Student: What surface of the target, prefoldin subunit 2, does this antibody Fv cover?
Target sequence: MSSSTSKRPSDQELTQTYNTMKSELSSLAQKIGELETEADEHSLVVDTIAPLDGDRKCFRLVGGVLVERTVKEVLPALKTNQEGIRTVTTQLVQTYKKKEDEFMAFQKKYNIQVKQ
Starting VH and VL: VH: EVQLQQSGPELVQPGASVKISCKTSGYTFSSYAMHWVKQSHGKSLEWIGGIYTKFDVGSYKQSFKDKATLTVDKSSSTAYMELNSLTSEDSAVYYCATEDGDYWGQGTLVTVSA VL: DILLTQSPAILSVSPGERVSFSCRASQSIGSSVHWFQQRINGSPRLLIEYASTPASGIPSRFSGSGSGTDFTLTINSVESEDIADYYCQQLGKWPLTFGSGTKLEIK

Backbone model:
């Protein structure tokens, strides 16, 4: 370990940081996948009910309770929720890219190479 | 019955941080987003951000991005908002609200004084 | 951010009168507008969701209309308990935004 490098961590510290960063990226990727699945499910529901008569009865789950509604009442709420999911997914993807860049920079800074 | 119970009023010095809790009951916490709203004295309501409790992922209005941090504890059905580096501009009532806006907490008064 | 302009800032009416509150959005938001009532020292209370649908338990004298950029909340016959501030909120796009409010006074 070179003393001329400002506070170079030990090999054990580097391994722990590597594993932590890798675990964070994996967790973010899983959350992004779950959010994208949620968004796809909402889009399917929206596409299915959008052409139906606005007065047609359907049910909405509100706080764990099924409430009878009409299509014209439910559709705006579904679209609003879909926009919210899209917004947080976009931010999470941006966070993932930032942390991926940090991970790549960390590996380059300390010349970390993964065998096998 | 749906209830959102917020933590009590806070009197703090500039530069401090506060963490406001919003304990929920009477609905499935993980099914919906939770929103946080600021209301300065005599002023309108201002959206701070929203968090999807199922995924523990939120988004913020740009002006609050470095001011507020939203978190959740699913095991206690409680949402939290932390405000950092407080100034007199942060003195306000803060509300939590359900995604559809049909239920609101009672509000938490934060007063920042020298 | 979508700006909501509420007018007028203050409405002063007699009991039994019809009153209308205006909310104008800086861009089209379809029907993605909620209306809230806030009494003194109270939390906001949802009155109308998605421009025109009354929330659960809201008196029938409250109604909403509009789409696109212009929205209206109407109280058909004002009662003394309606003294409050009234806010519109858009939820078509994050960040969510509120209008500046209209105060209702009863003569």
């Amino acid at each position: 370990m070179s003393s001329s490098t400002s506070k170079r961590p030990s090999d054990q510290e580097l391994t722990q940081t590597y594993n932590t960063m890798k675990s964070e990226l994996s967790s973010l990727a899983q959350k992004i996948g779950e959010l994208e699945t949620e968004a796809d499910e909402h889009s399917l529901v929206v596409d299915t009910i959008a052409p139906l008569d606005g007065d047609r009865k359907c049910f909405r789950l509100v706080g764990g309770v099924l409430v009878e509604r009409t299509v014209k009442e439910v559709l705006p709420a579904l679209k609003t929720n879909q926009e919210g999911i899209r917004t947080v997914t976009t931010q999470l993807v941006q966070t993932y890219k930032k942390k991926e860049d940090e991970f790549m920079a960390f590996q380059k800074k300390y010349n970390i190479q993964v065998k096998q | 019955e749906v209830q959102l119970q917020q933590s009590g009023p806070e009197l703090v010095q500039p530069g401090a941080s506060v963490k406001i809790s919003c304990k929920t009951s009477g609905y499935t916490f993980s099914s919906y987003a939770m929103h946080w709203v600021k209301q300065s004295h005599g002023k309108s309501l201002e959206w701070i951000g929203g968090i999807y409790t199922k995924f523990d992922v939120g988004s913020y209005k740009q002006s609050f991005k470095d001011k507020a941090t939203l978190t959740v504890d699913k095991s206690s059905s409680t949402a939290y908002m932390e405000l950092n580096s407080l100034t007199s501009e942060d003195s306000a009532v803060y509300y939590c609200a359900t995604e559809d806006g049909d239920y609101w907490g009672q509000g938490t008064l934060v007063t920042v004084s020298a | 951010d979508i700006l909501l302009t509420q007018s007028p800032a203050i409405l002063s009416v007699s009991p039994g009168e019809r009153v209308s509150f205006s909310c104008r959005a800086s861009q089209s938001i379809g029907s993605s507008v909620h209306w809230f009532q806030q009494r003194i020292n109270g939390s906001p209370r949802l009155l109308i969701e998605y421009a025109s649908t009354p929330a659960s338990g809201i008196p029938s004298r409250f109604s909403g209309s509009g789409s696109g950029t212009d929205f209206t909340l109407t109280i058909n016959s004002v009662e003394s308990e309606d003294i409050a501030d009234y806010y519109c909120q858009q939820l078509g796009k994050w960040p969510l935004t509120f209008g500046s409010g209209t105060k209702l006074e009863i003569k």

Tutor: It covers two helical stretches, around target Lys31 to Glu38 and Glu73 to Leu92, and the strands and loop between them. Numbering runs sequentially along each chain, not by an antibody scheme. Every structure and outcome here is predicted rather than measured.

Student: True or false: VL Tyr50 to Val changes predicted binding very little.

Tutor: False; it deteriorates sharply. In CDR-L2, the tyrosine lies against target Pro76, Ala77 and Thr80. Valine yields no reliable pose, perhaps because it is too short to cover that patch.

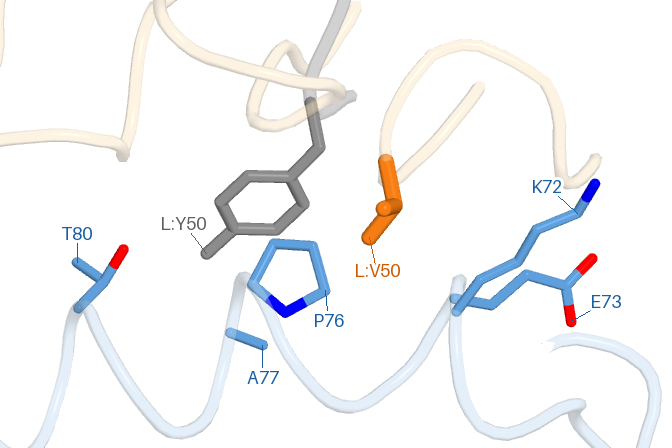
VL Tyr50 to Val near target Pro76, Ala77 and Thr80, with the old side chain gray, the new orange and the target blue. Here and below, any dashes link polar atoms that lie close in one sampled model; some don't hold up in repeat predictions, and the text doesn't count them.

Student: Is VH Phe55 to Asp predicted to bind more poorly than the incumbent, the best design so far?

Tutor: Yes, far more poorly. This CDR-H2 ring rests on target Glu34, Leu35 and Glu38, while its backbone hydrogen-bonds to Lys31. Aspartate gives no dependable complex, plausibly because it removes a broad nonpolar surface.

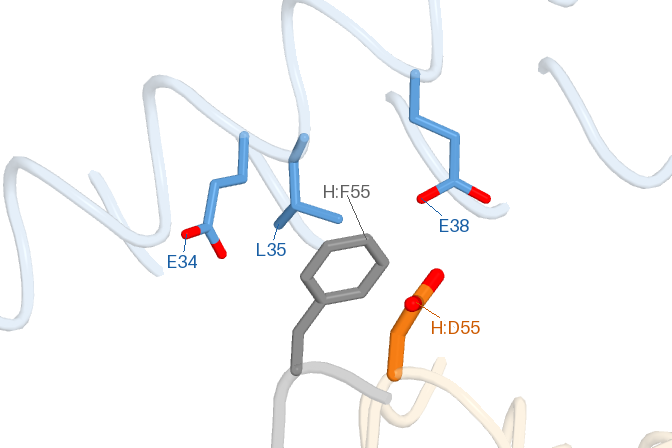
VH Phe55 to Asp near target Glu34, Leu35 and Glu38.

Student: What would you expect from VL Lys93 to Arg?

Tutor: Probably no change. The CDR-L3 lysine has no lasting contact, and arginine only grazes target Glu83, forming no salt bridge.

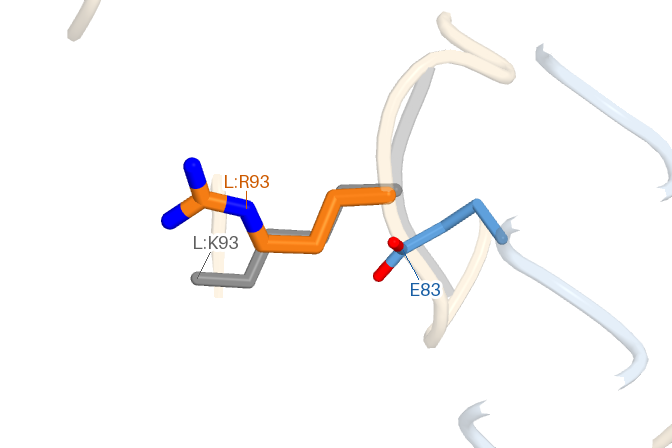
VL Lys93 to Arg near target Glu83.

Student: Which way, if any, would VH Tyr32 to Pro move binding?

Tutor: It stays put in the prediction. The CDR-H1 tyrosine brushes target Leu61 and Gly64; proline brushes Asn81 instead. VH Glu99 loses its hydrogen bond to Asn81 without evident cost.

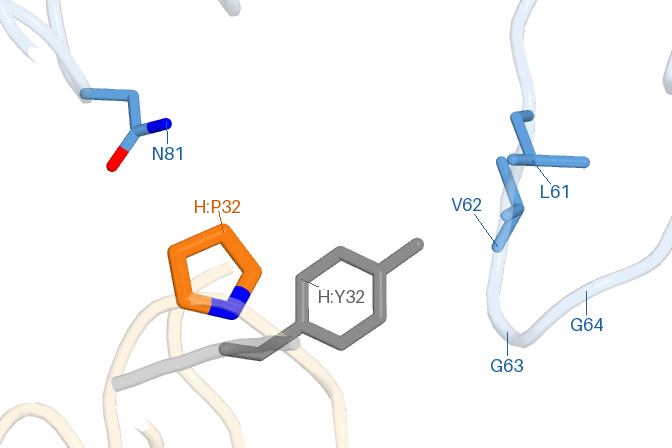
VH Tyr32 to Pro near target Leu61, Gly64 and Asn81.

Student: True or false: VH Phe55 to Arg hardly alters predicted binding.

Tutor: False; it falls steeply, with no credible pose. A positive charge might seem suited to target Glu34 and Glu38, but both charges fare badly here, suggesting that the ring's packing against those side chains and Leu35 is what matters.

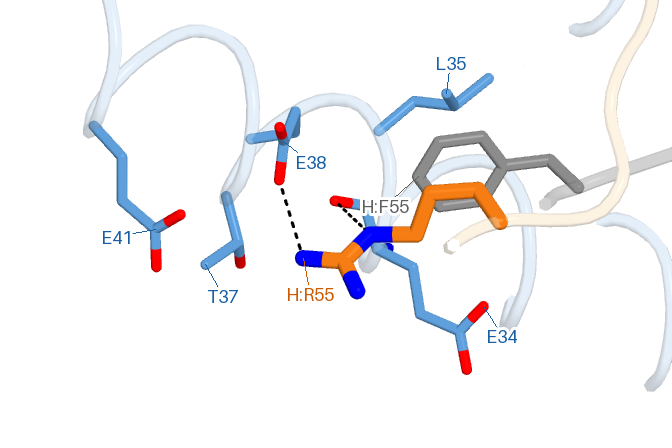
VH Phe55 to Arg near target Glu34, Leu35 and Glu38.

Student: Is VL Gly92 to Arg a poorer binder in the model?

Tutor: No, an equivalent one. Either residue just skims target Glu83, so the added charge seems to find no firm partner. The bond from VH Glu99 to target Asn81 drops out again.

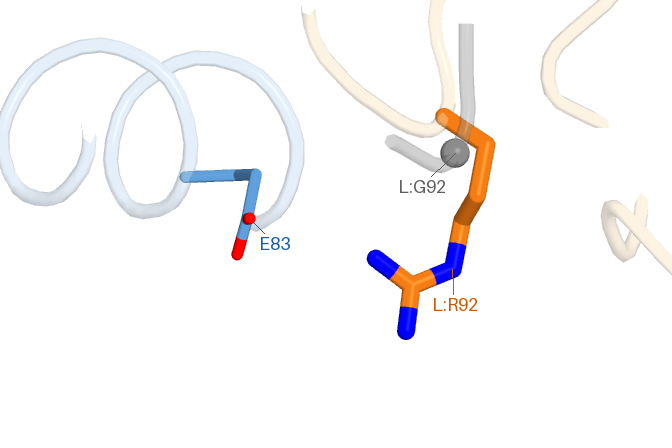
VL Gly92 to Arg near target Glu83.

Student: What should VL Tyr50 to Phe do to binding strength?

Tutor: Probably nothing. The ring still lies on target Pro76 and Ala77, though it gives up Thr80. The hydroxyl appears dispensable.

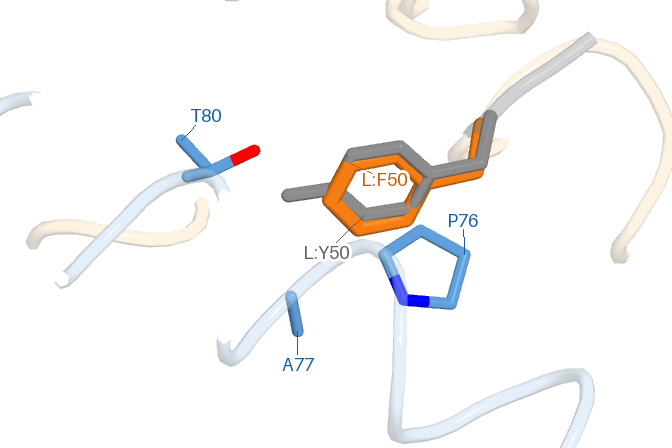
VL Tyr50 to Phe near target Pro76, Ala77 and Thr80.

Student: In what direction would VH Tyr27 to Lys move binding?

Tutor: Neither, by prediction. The CDR-H1 tyrosine touches target Gly63, while lysine finds no stable partner. Contacts from VH Glu99 to target Asn81 and VL Thr53 to target Glu73 also vanish, so this incumbent seems able to spare them.

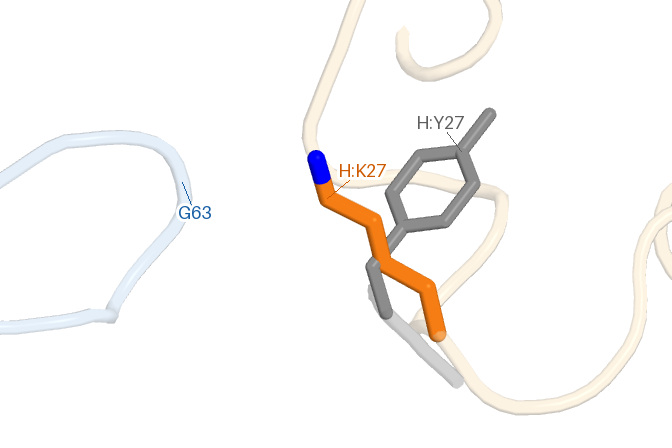
VH Tyr27 to Lys near target Gly63.

Student: True or false: VL Tyr50 to Leu leaves modelled binding much as it is.

Tutor: False; it deteriorates. Leucine holds target Pro76 but loses Ala77 and Thr80. The VL Leu91 backbone gains a hydrogen bond to Thr80, while the same VH Glu99 and VL Thr53 contacts disappear. Alongside valine and phenylalanine, this suggests the patch needs a flat ring rather than just any hydrophobic group.

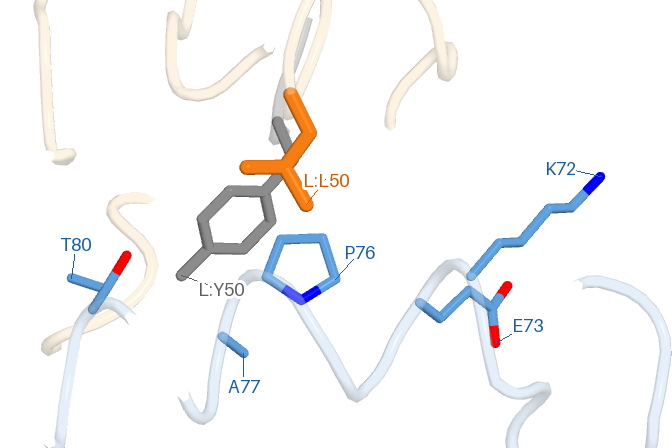
VL Tyr50 to Leu near target Pro76, Ala77 and Thr80.

Student: Is the VH Thr53 to Pro candidate predicted to be a poorer binder?

Tutor: No, a better one, and it becomes the incumbent. Neither residue keeps hold of the target, so contacts don't explain the gain. Proline restricts the backbone and may steady CDR-H2 for its neighbors.

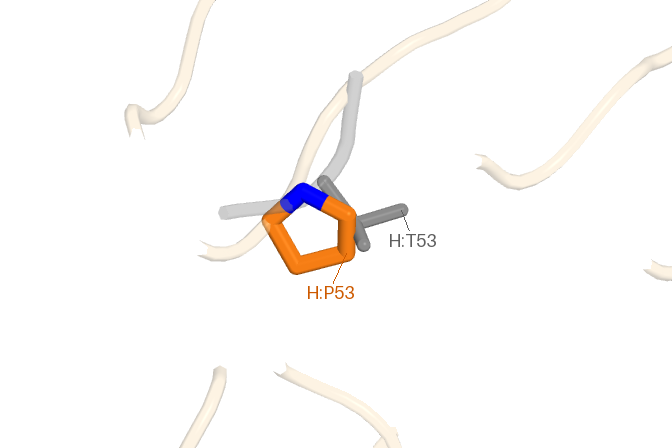
VH Thr53 to Pro, with no target residue close enough to draw.

Student: With that proline in place, what would you expect from VH Tyr52 to Ile?

Tutor: Probably stronger binding, so the new incumbent carries both swaps. Tyrosine contacts target Gly84, Ile85 and Val88 and hydrogen-bonds to the Ile85 backbone. Isoleucine keeps only the nonpolar packing with Ile85 and Val88. Meanwhile VH Tyr27 reaches target Val62, and VH Thr28 settles on target Gly63 with a hydrogen bond between their backbones. The smaller side chain may let CDR-H1 seat more closely.

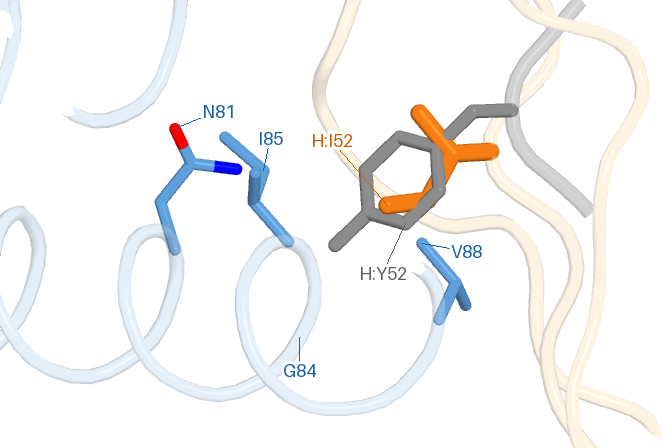
VH Tyr52 to Ile near target Gly84, Ile85 and Val88.

Student: Where would VH Ser59 to Trp take binding?

Tutor: Far downward, in the model. The CDR-H2 serine now only skirts target Thr87, Val88 and Gln91. Tryptophan presses on the first two, and the backbones of VH Asp56 and Tyr60 gain hydrogen bonds to target Lys31 and Gln91, respectively. But the newly won CDR-H1 contacts are lost, as though the bulk tilts the antibody.

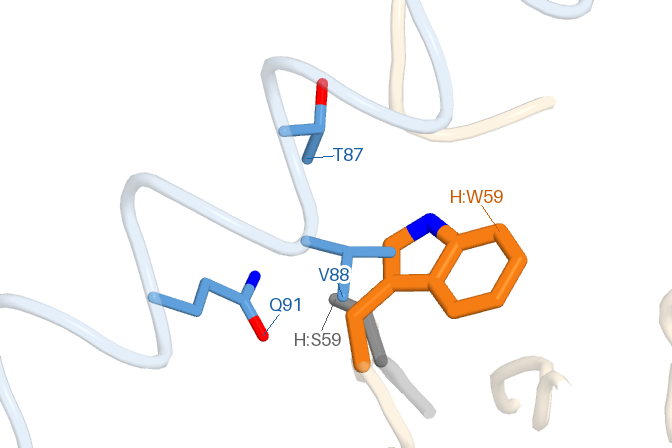
VH Ser59 to Trp near target Thr87, Val88 and Gln91.

Student: True or false: VL Gly92 to Ala makes little difference to predicted binding.

Tutor: True. Alanine, like glycine and arginine, has only a glancing contact with target Glu83. This looks like a permissive edge position.

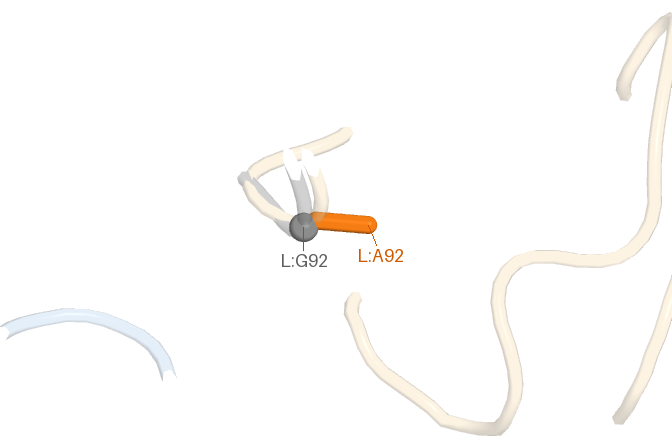
VL Gly92 to Ala, with no target residue close enough to draw.

Student: Is VH Thr28 to Ala expected to bind more poorly?

Tutor: No, about equally. Alanine preserves both the packing and the backbone hydrogen bond with target Gly63, so neither appears to need threonine's hydroxyl.

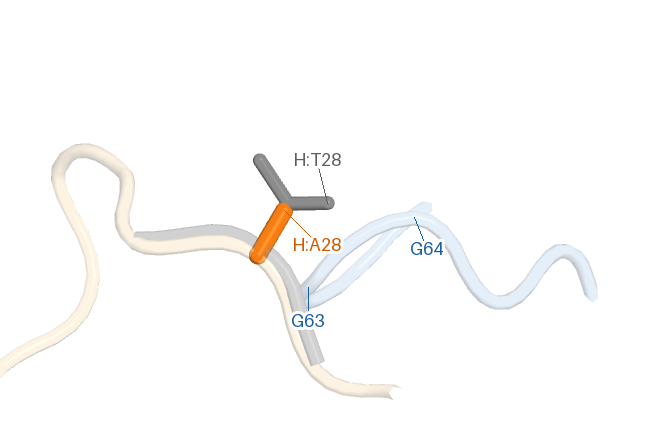
VH Thr28 to Ala near target Gly63 and Gly64.

Student: What would you expect VH Glu99 to Gly to do?

Tutor: Probably weaken binding. In this incumbent, the CDR-H3 glutamate lies against target Thr80 and Asn81, hydrogen-bonding to Asn81's side chain and backbone. Glycine loses all that, and the VL Glu49 salt bridge to target Arg69 and VL Thr53 contact with target Glu73 go too. Removing the whole side chain seems costlier than losing one bond, as earlier candidates did.

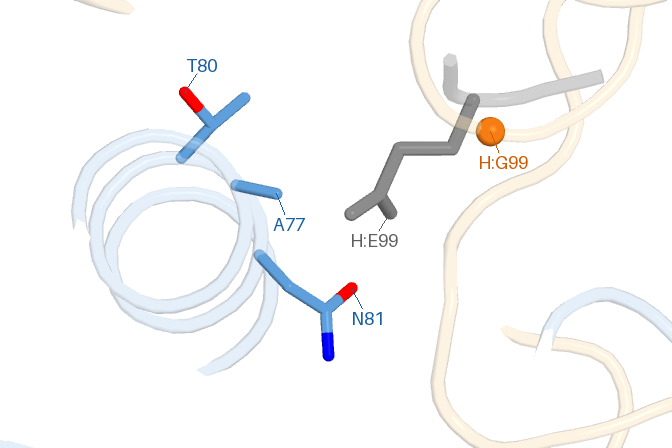
VH Glu99 to Gly near target Ala77, Thr80 and Asn81.

Student: In what direction, if any, would VH Ser59 to Tyr move binding?

Tutor: Steeply downward, by prediction, with no trustworthy pose. As with tryptophan, I infer that a large ring cannot fit beside target Thr87, Val88 and Gln91 without disturbing the interface.

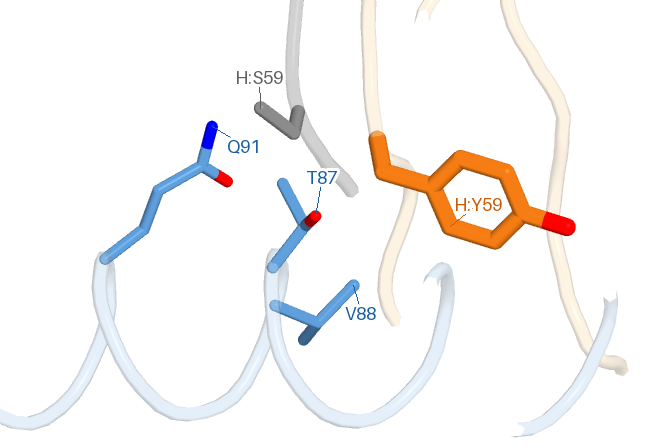
VH Ser59 to Tyr near target Thr87, Val88 and Gln91.

Student: True or false: VH Thr28 to Leu scarcely changes computed binding.

Tutor: False; it deteriorates. Leucine only grazes target Leu61 and Gly63, and the backbone bond is gone. VH Tyr27 leaves target Val62 and Gly63, and VH Ser31 loses its hydrogen bond to target Glu38, suggesting that CDR-H1 shifts.

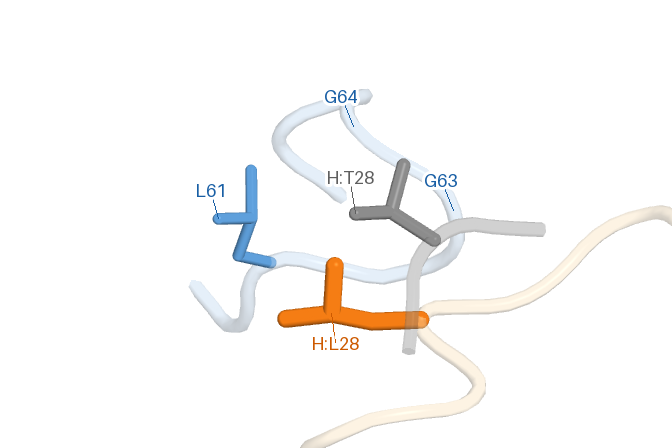
VH Thr28 to Leu near target Leu61, Gly63 and Gly64.

Student: Is VH Thr28 to Ser a poorer binder in the prediction?

Tutor: Yes. Serine still rests on target Gly63 but loses the backbone bond, along with the same VH Tyr27 and Ser31 contacts. Size alone cannot explain this, since alanine is tolerated. Keeping the backbone paired with Gly63 seems to matter, though why serine disrupts it is unclear.

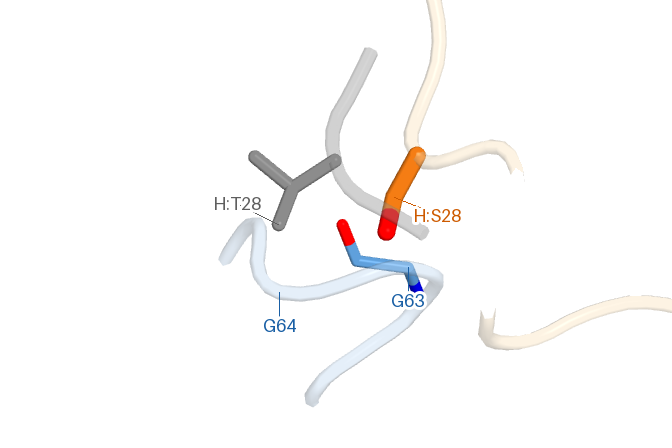
VH Thr28 to Ser near target Gly63 and Gly64.

Student: Which design comes out best overall?

Tutor: The one with VH Thr53 to Pro and VH Tyr52 to Ile, predicted to bind far better than the starting design.
Its sequences: VH: EVQLQQSGPELVQPGASVKISCKTSGYTFSSYAMHWVKQSHGKSLEWIGGIIPKFDVGSYKQSFKDKATLTVDKSSSTAYMELNSLTSEDSAVYYCATEDGDYWGQGTLVTVSA VL: DILLTQSPAILSVSPGERVSFSCRASQSIGSSVHWFQQRINGSPRLLIEYASTPASGIPSRFSGSGSGTDFTLTINSVESEDIADYYCQQLGKWPLTFGSGTKLEIK

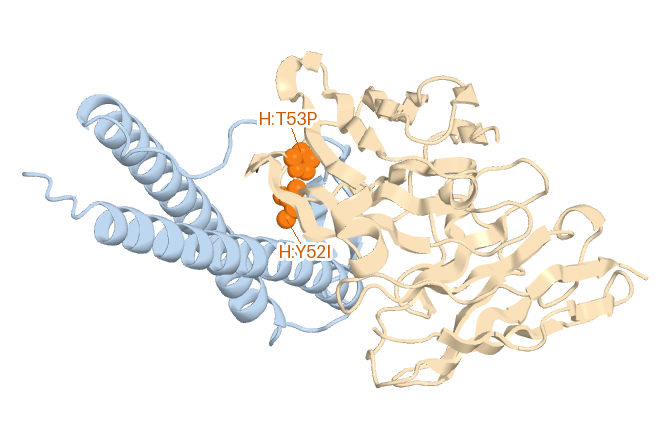
The final complex, with the target pale blue, the binder pale orange and the changed side chains as orange spheres.

Student: So what does this target want from a binder?

Tutor: The predictions favor aromatic rings at VH 55, against target Leu35 and the flanking glutamates, and at VL 50, over target Pro76 and Ala77. They favor isoleucine at VH 52 against target Ile85 and Val88, proline next to it, glutamate at VH 99 for target Asn81, and threonine or alanine at VH 28, with its backbone bonded to target Gly63.

The modelled interface also includes nonpolar packing by VH Val57 and VL Trp94, and salt bridges from VH Lys54, VH Asp100 and VL Glu49 to target Glu38, Arg60 and Arg69, respectively, though no swap tests these directly.

The predictions argue against charge at VH 55, aliphatic residues at VL 50, large rings at VH 59, glycine at VH 99, and leucine or serine at VH 28. Arginine at VL 92 or 93 brings no expected gain.